Side-chain replacements in a nanobody against cytochrome c556

The target was cytochrome c556 from Betaproteobacteria: MTITKVVLGTSLVWLFAGPTAIAQDRKAEQAIKHRRAAFVLMSTYFSRLLQTVEGDRPFDPILVAKDAKLVEELSRLPWEGFAPGTERGDTRAKEEVWLDDEQFKRLTVELQARTSDLSKVAAGGNLARLKVAFEQTRDVCNACHKDFRKK

The starting nanobody, numbered sequentially rather than by an antibody scheme, was: QVQLQESGGGLVQAGGSLRLSCAASGGTFNLYIMGWFRQAPGKEREFVAASDVLFRETYYADSVRGRFTISRDNAKNTVYLEMNSLKPEDTAVYYCAAVHVLGGNPLRPEGYDFWGQGTQVTVSS

In silico complex, binder last:
């Protein structure tokens, strides 16, 4: 008569919810970082144009054309960083970006139209026309900030 | 070299108002972000308000939003801080600061290159 003792093993249930939640948080952080970096670079080159517009440096048509082209190219980059799920974190974007997305998209298209015109005008080498195109681009920046950026 | 001189500080009762001025000289004023900071005794210097030149926008600390207004007069190379509905906790030395538009983060003291000597604001209860 053989008595077999069965040892009850304790099941270790590993709660691995953390890795999936951490991975989603990191994707959102990366998207926010990418759009913020695009805005930092765009504002840097737009500020260089401001120096010429304000008369702090001599008008250099070659430099101005290069900087305006960079502003144009950089103005295409931030929008992919506004995917759903990027509303929270290290961001100054308002929820209206996702809730009123038709107006947000219209302003992104208008910004890209203004930066394209800025680049074309800058290539023409006329300071007075550059000043006008610069102000028109700045106005679109302000319109977007008013409605879609936290104060 | 940008030089900054604050004025308009003083003693005021709670609920009162003051207007601070900061006159700037040197450099091209239109290319400088102007900021106001304050430091109470035993505390670190904290952000109050800033006036951006690239987008002509203003920024405020939450503690002063709606009560304080930053403005600038480019013709006079002067930035103002209009302080209304003053509270005893607003008591501090107020500093004007400046950084070139290509400079650092204007919401932090480390983002500014030029500083005034400060003006005392004392709010009595």
């Amino acid at each position: 008569m053989t008595i077999t003792k069965v040892v009850l093993g304790t099941s270790l249930v590993w709660l691995f919810a953390g890795p999936t939640a951490i991975a989603q948080d990191r994707k959102a952080e990366q998207a926010i970082k990418h759009r913020r970096a695009a805005f930092v670079l765009m504002s840097t080159y737009f500020s260089r144009l401001l120096q010429t517009v304000e008369g702090d440096r001599p008008f250099d048509p070659i430099l101005v054309a290069k900087d305006a082209k960079l502003v144009e190219e950089l103005s295409r980059l931030p929008w992919e960083g506004f995917a759903p799920g990027t509303e929270r974190g290290d961001t100054r974007a308002k929820e209206e970006v996702w809730l009123d997305d038709e107006q947000f998209k219209r302003l992104t298209v208008e910004l890209q139209a203004r930066t394209s015109d800025l680049s074309k005008v800058a290539a023409g080498g006329n300071l007075a026309r550059l000043k006008v195109a610069f102000e028109q681009t700045r106005d679109v920046c302000n319109a977007c900030h008013k409605d879609f950026r936290k104060k | 070299q940008v030089q900054l001189q604050e004025s308009g500080g003083g003693l005021v009762q709670a609920g009162g108002s003051l207007r601070l001025s900061c006159a700037a000289s040197g450099g091209t004023f239109n290319l400088y972000i102007m900021g106001w900071f304050r430091q109470a005794p035993g505390k670190e210097r904290e952000f109050v308000a800033a006036s951006d030149v690239l987008f002509r926008e203003t920024y405020y600390a939450d503690s002063v939003r709606g009560r304080f207004t930053i403005s600038r007069d480019n013709a006079k190379n002067t930035v103002y801080l209009e302080m209304n509905s003053l509270k005893p906790e607003d008591t501090a030395v107020y500093y004007c600061a400046a950084v070139h538009v290509l400079g650092g983060n204007p919401l932090r003291p480390e983002g500014y290159d030029f500083w005034g000597q400060g003006t005392q604001v004392t709010v009595s209860s």

All structures and binding changes here came from a computational model's assessment of each variant's interface, not from measurement.

The first mutant combined N30F in CDR1 with L102E in CDR3. It was predicted to bind far more tightly and became the current lead. N30 had hydrogen-bonded to target E54, whereas F30 lay against target L50, Q51, E54 and D56. The nanobody shifted, and its residue 102 left target T44, S47 and R48 for F39, V40 and a backbone hydrogen bond to R36. Glutamate may have suited this arginine-rich surface, but neither replacement could be credited alone.

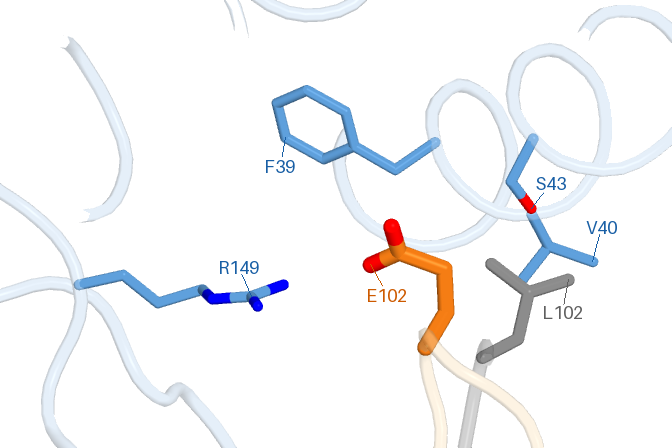
L102E near target F39, V40, S43 and R149, with the old binder overlaid on the new pose (old side chain gray, new orange, target residues blue). Each close-up shows one of several predicted models, with close polar atoms joined by dashes; the text follows the consensus of the predictions, so the two can differ.

Next came L31P in CDR1 and R56P in CDR2, and predicted affinity decreased sharply. L31 had touched target S43 and S47, and R56 had formed a salt bridge with target E135. The mutant could not be placed reliably, perhaps because proline restricted the backbone of one or both loops.

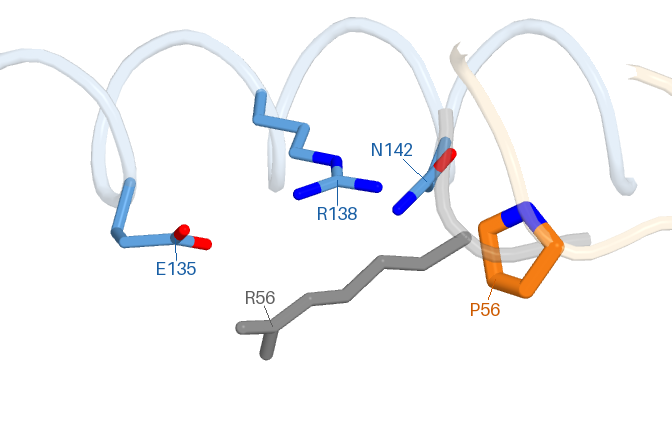
R56P beside target E135, R138 and N142.

R56L with E57H, both in CDR2, had a strongly negative predicted effect. E57 had hydrogen-bonded to target H145 and paired with target R149, so the replacements removed the charges behind two salt bridges. That was a plausible cause, though no dependable structure emerged to check.

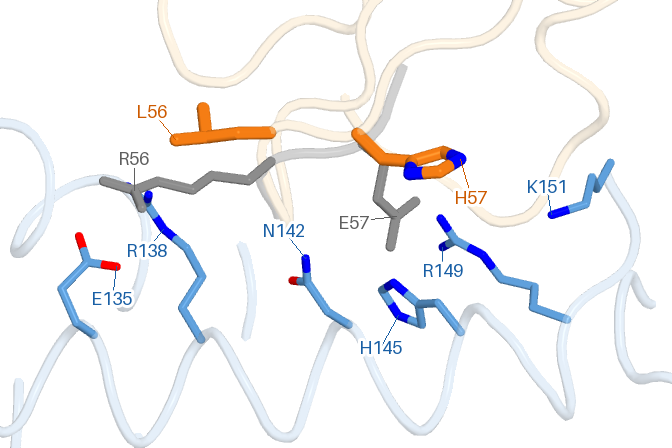
R56L and E57H overlaid on the earlier pose, near target E135, R138, H145 and R149.

Pairing R56N with L107W in CDR3 left predicted affinity about the same, and the current lead stayed. N56 gave up the salt bridge to target E135 and only grazed R138, while W107 rested on target K151 as leucine had. The bridge therefore seemed dispensable, possibly because repulsion from target R138 had offset its benefit.

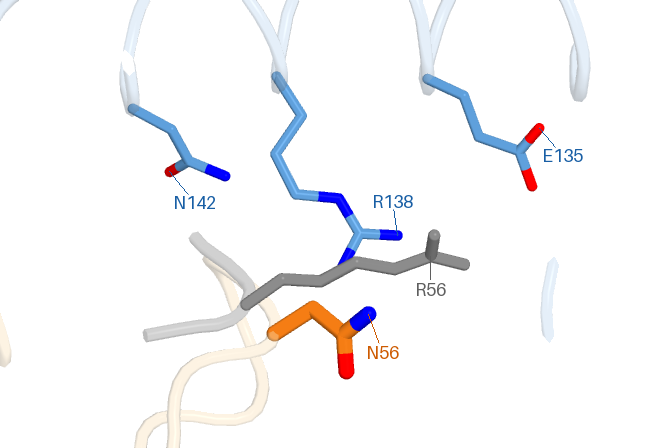
R56N beside target E135, R138 and N142.

The CDR1 replacements F30A and L31I made no appreciable difference to predicted binding and were not kept. I31 retained leucine's contacts with target S43 and S47, but A30 lost most of the ring's packing. This suggested that the broad contact made by F30 mattered less than it appeared to.

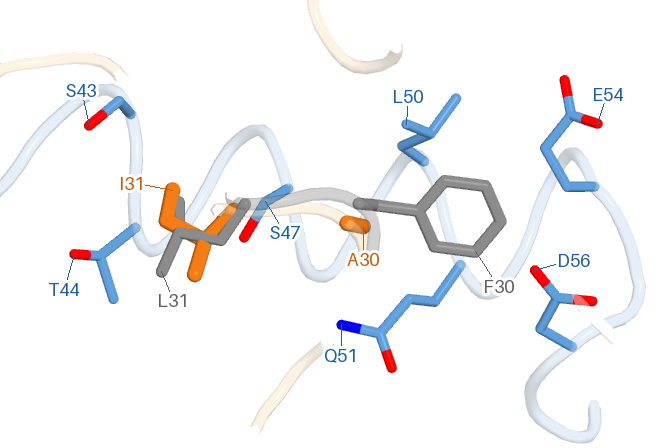
F30A and L31I along target S43, S47, L50, Q51, E54 and D56.

F55W in CDR2 with G103R in CDR3 was expected to hurt binding. W55 kept phenylalanine's contacts with target F46, C141, N142 and H145 and added R138, but binder E57 lost its bonds to target H145 and R149. R103 also brought a positive charge close to target R36, which glycine had merely brushed. Crowding, repulsion or both may have been responsible.

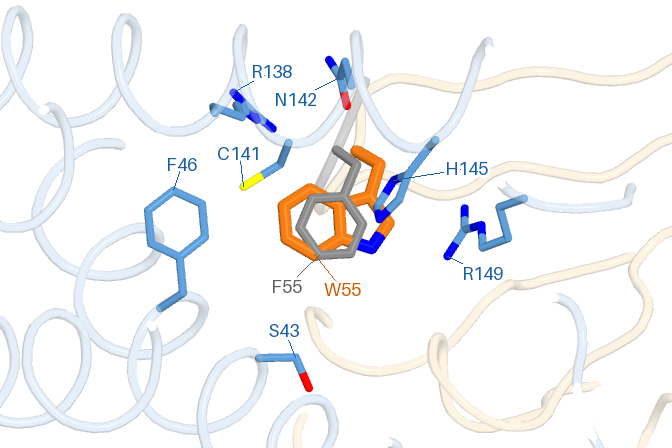
F55W among target F46, R138, C141, N142 and H145.

With V53L and F55Y in CDR2, predicted affinity increased, and this mutant became the current lead. V53 had scarcely reached target L50 and R138, whereas L53 made a backbone hydrogen bond to R138. Y55 stayed on target C141 and H145 and kept the backbone bond to N142, though it left F46. Leucine may have seated the loop better, but its contribution was not separated from tyrosine's.

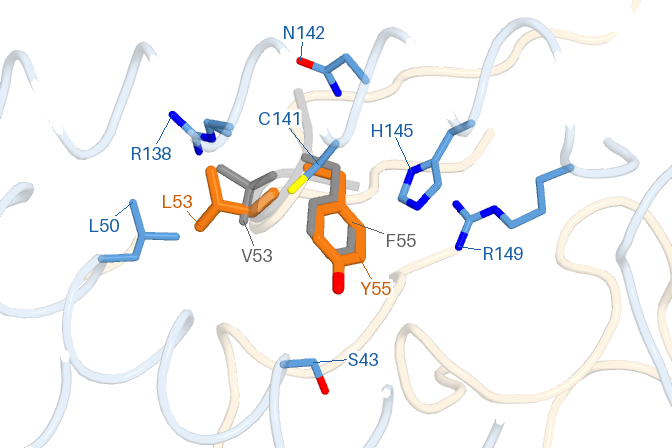
V53L and F55Y near target L50, R138, C141, N142 and H145.

A mutant carrying L54F in CDR2 and G104A in CDR3 was predicted to bind far more weakly. L54 had nestled among target S43, F46, S47 and L50, while G104 had lain near target R36 and R92. No convincing complex was found. The ring may have been too large for leucine's site, or CDR3 may have needed glycine's flexibility.

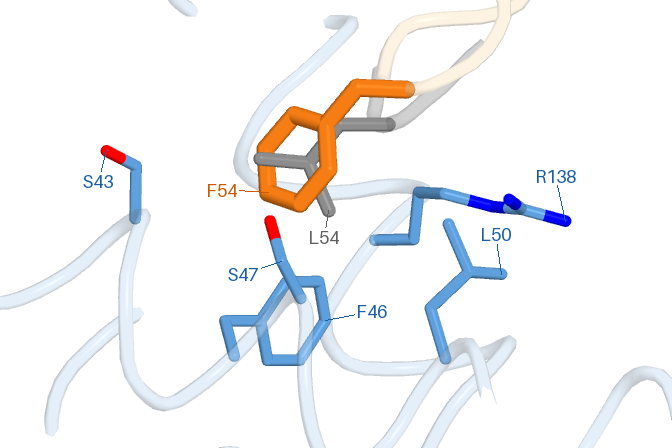
L54F among target S43, F46, S47, L50 and R138.

For L53P with E102D, the predicted effect was large and negative. L53 and E102 had made backbone hydrogen bonds to target R138 and R36, respectively. Proline could have distorted CDR2, and the shorter aspartate could have fallen short of target F39 and V40, but the mutant's placement was too uncertain to tell.

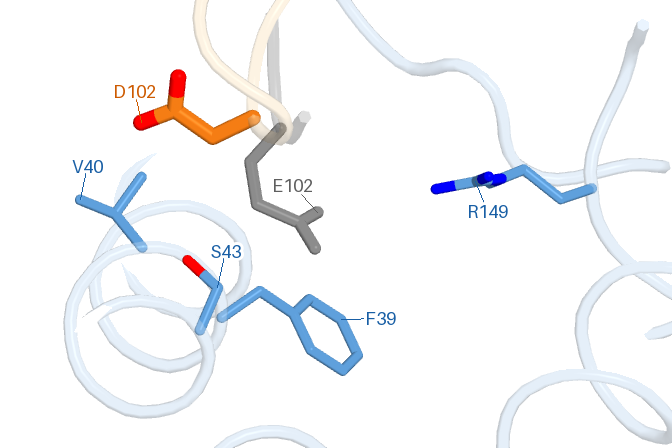
E102D overlaid on the earlier pose, near target F39, V40, S43 and R149.

D52M and Y55H in CDR2 greatly decreased predicted affinity. Methionine could not reproduce the salt bridge from D52 to target R149, and histidine offered a smaller, more polar ring to target C141 and H145. Without a trustworthy structure, either explanation remained possible.

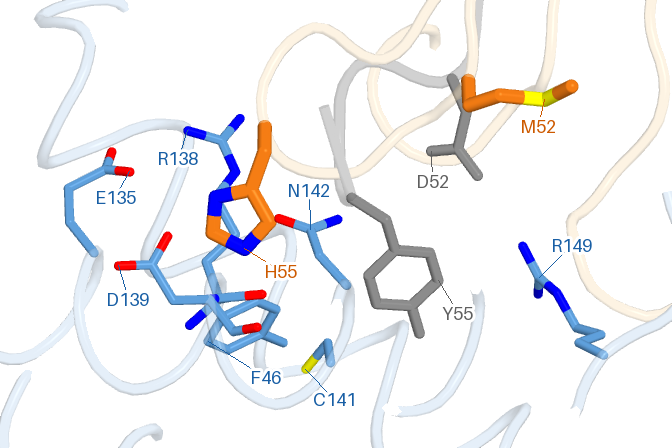
D52M and Y55H overlaid on the earlier pose, near target F46, C141, N142 and R149.

In CDR3, G103S with P106A had an essentially neutral predicted effect and was set aside. S103 lost glycine's backbone hydrogen bond to target R36, and A106 lost proline's contact with target R92. A new backbone bond from binder G104 to target R92 may have compensated.

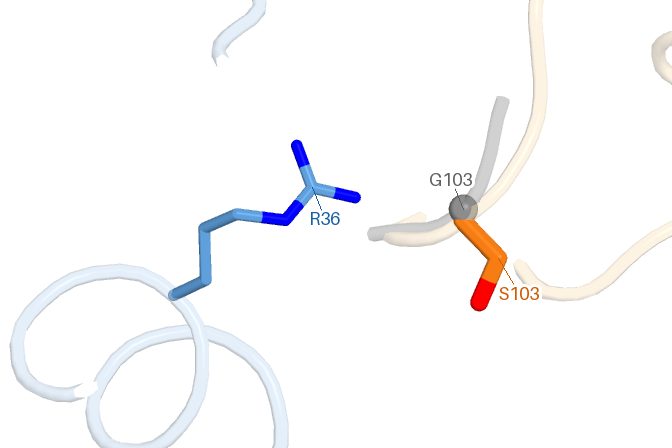
G103S beside target R36.

E57P and Y59W in CDR2 were expected to hurt binding severely. E57 had bonded to target N142, H145 and R149, while Y59 had only skimmed R149. The model settled on no clear arrangement. Proline could not supply glutamate's polar interactions, although the bulkier W59 may also have interfered.

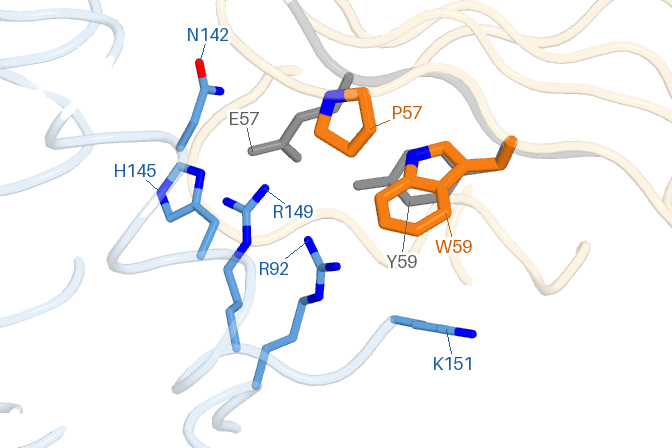
E57P and Y59W overlaid on the earlier pose, near target N142, H145, R149 and K151.

When E57Y was combined with G104R, the nanobody was predicted to bind more weakly. Y57 still lay against target N142 and H145, but without glutamate's hydrogen bonds or its salt bridge to R149. R104 gained a salt bridge to target D90, which apparently did not make up the loss.

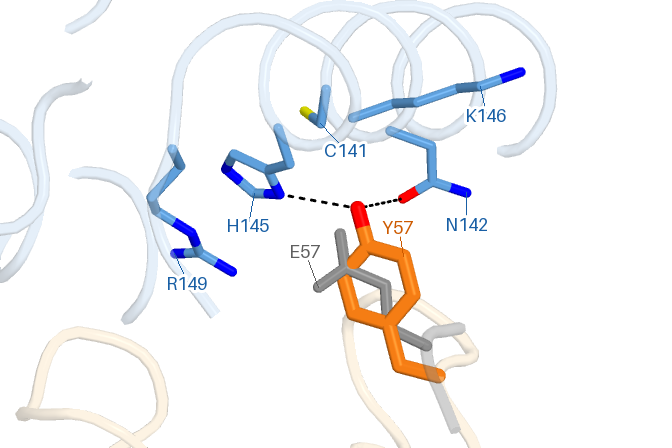
E57Y near target N142, H145, K146 and R149.

The CDR3 pair V101L and G103K had a negative predicted effect. L101 gained a backbone hydrogen bond to target R149, which valine had hardly touched, while K103 lost the one to target R36. Serine had lost that bond too without a net penalty, so lysine's charge or size was a likelier suspect, consistent with the G103R mutant.

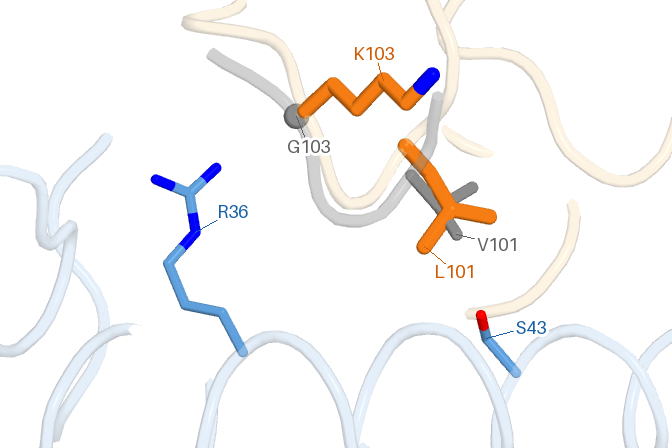
V101L and G103K near target R36 and S43.

After L53G and R56S in CDR2, predicted affinity decreased steeply. G53 lost the backbone hydrogen bond to target R138, and S56 exchanged the salt bridge to target E135 for a hydrogen bond to R138. Since the R56N mutant had tolerated losing that bridge, a loop loosened by glycine seemed the more probable cause.

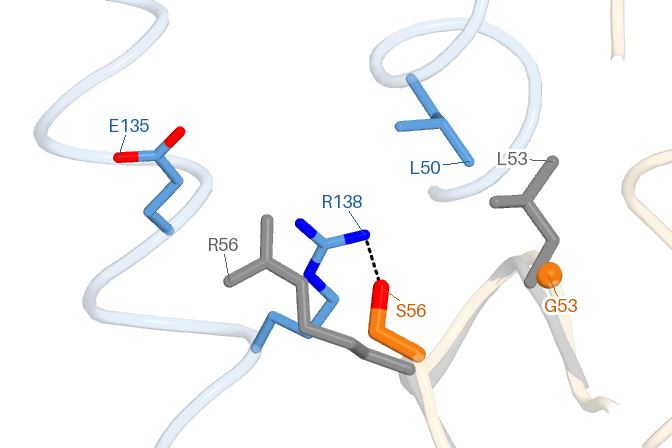
L53G and R56S near target L50, E135 and R138.

With L53W and E57W, the nanobody was predicted to bind much more weakly. L53 had bonded to target R138, and E57 to target N142, H145 and R149, but the new contacts could not be modelled with confidence. Two large rings may have crowded CDR2, besides removing the acid at 57.

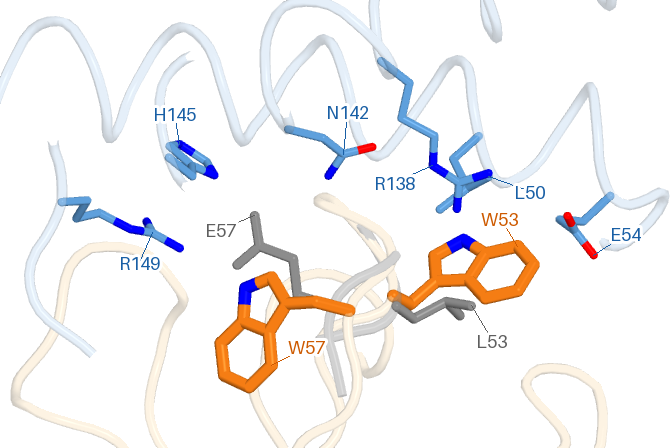
L53W and E57W overlaid on the earlier pose, near target L50, R138, H145 and R149.

T28D in CDR1 with L107S in CDR3 was expected to help binding, and both were carried forward. T28 had made no stable contact, and D28 only grazed target S47 and Q51. S107 replaced leucine's packing on target K151 with a hydrogen bond to its backbone, and binder P106 now rested on that lysine too. A small polar residue may have suited the target's chain end, though an electrostatic contribution from D28 could not be excluded.

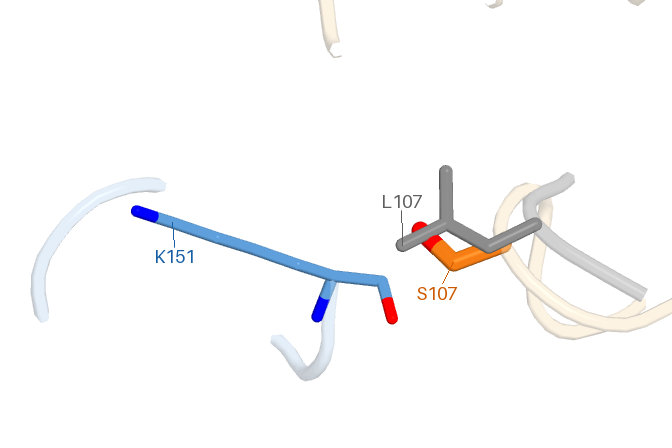
L107S beside target K151.

That mutant was the best design overall, predicted to bind far more tightly than the start. It carried T28D, N30F, V53L, F55Y, L102E and L107S: QVQLQESGGGLVQAGGSLRLSCAASGGDFFLYIMGWFRQAPGKEREFVAASDLLYRETYYADSVRGRFTISRDNAKNTVYLEMNSLKPEDTAVYYCAAVHVEGGNPSRPEGYDFWGQGTQVTVSS

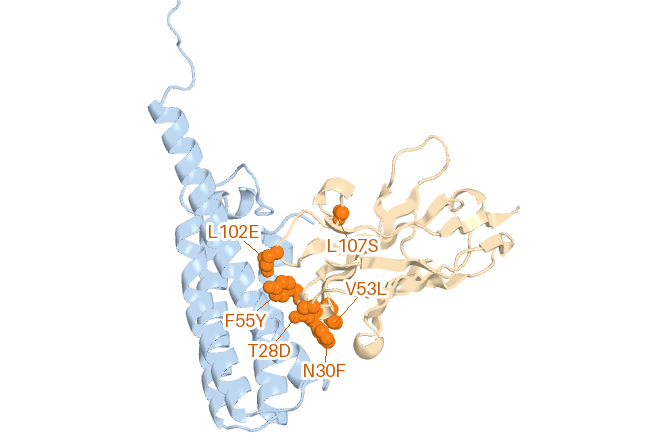
The final complex, with the target pale blue, the binder pale orange and side chains that differ from the start as orange spheres.

The predictions favored an interface built around CDR2, although paired replacements left each position's preference an inference. The favored binder had acids at 52 and 57 facing target R149, leucine at 53 by target R138, leucine at 54 against target F46 and L50, and tyrosine or phenylalanine at 55 against target C141 and H145. In CDR3, it had glutamate at 102 near target R36 and R149, a small residue at 103, and serine at 107 by the backbone of target K151. Binder positions 30 and 56 were more forgiving, accepting alanine and asparagine, respectively. The predictions argued against introducing proline into CDR1 or CDR2, putting bulkier rings at 53 to 55 or glycine at 53, removing the acid at 52 or 57, and placing a long, positive side chain at 103 beside target R36.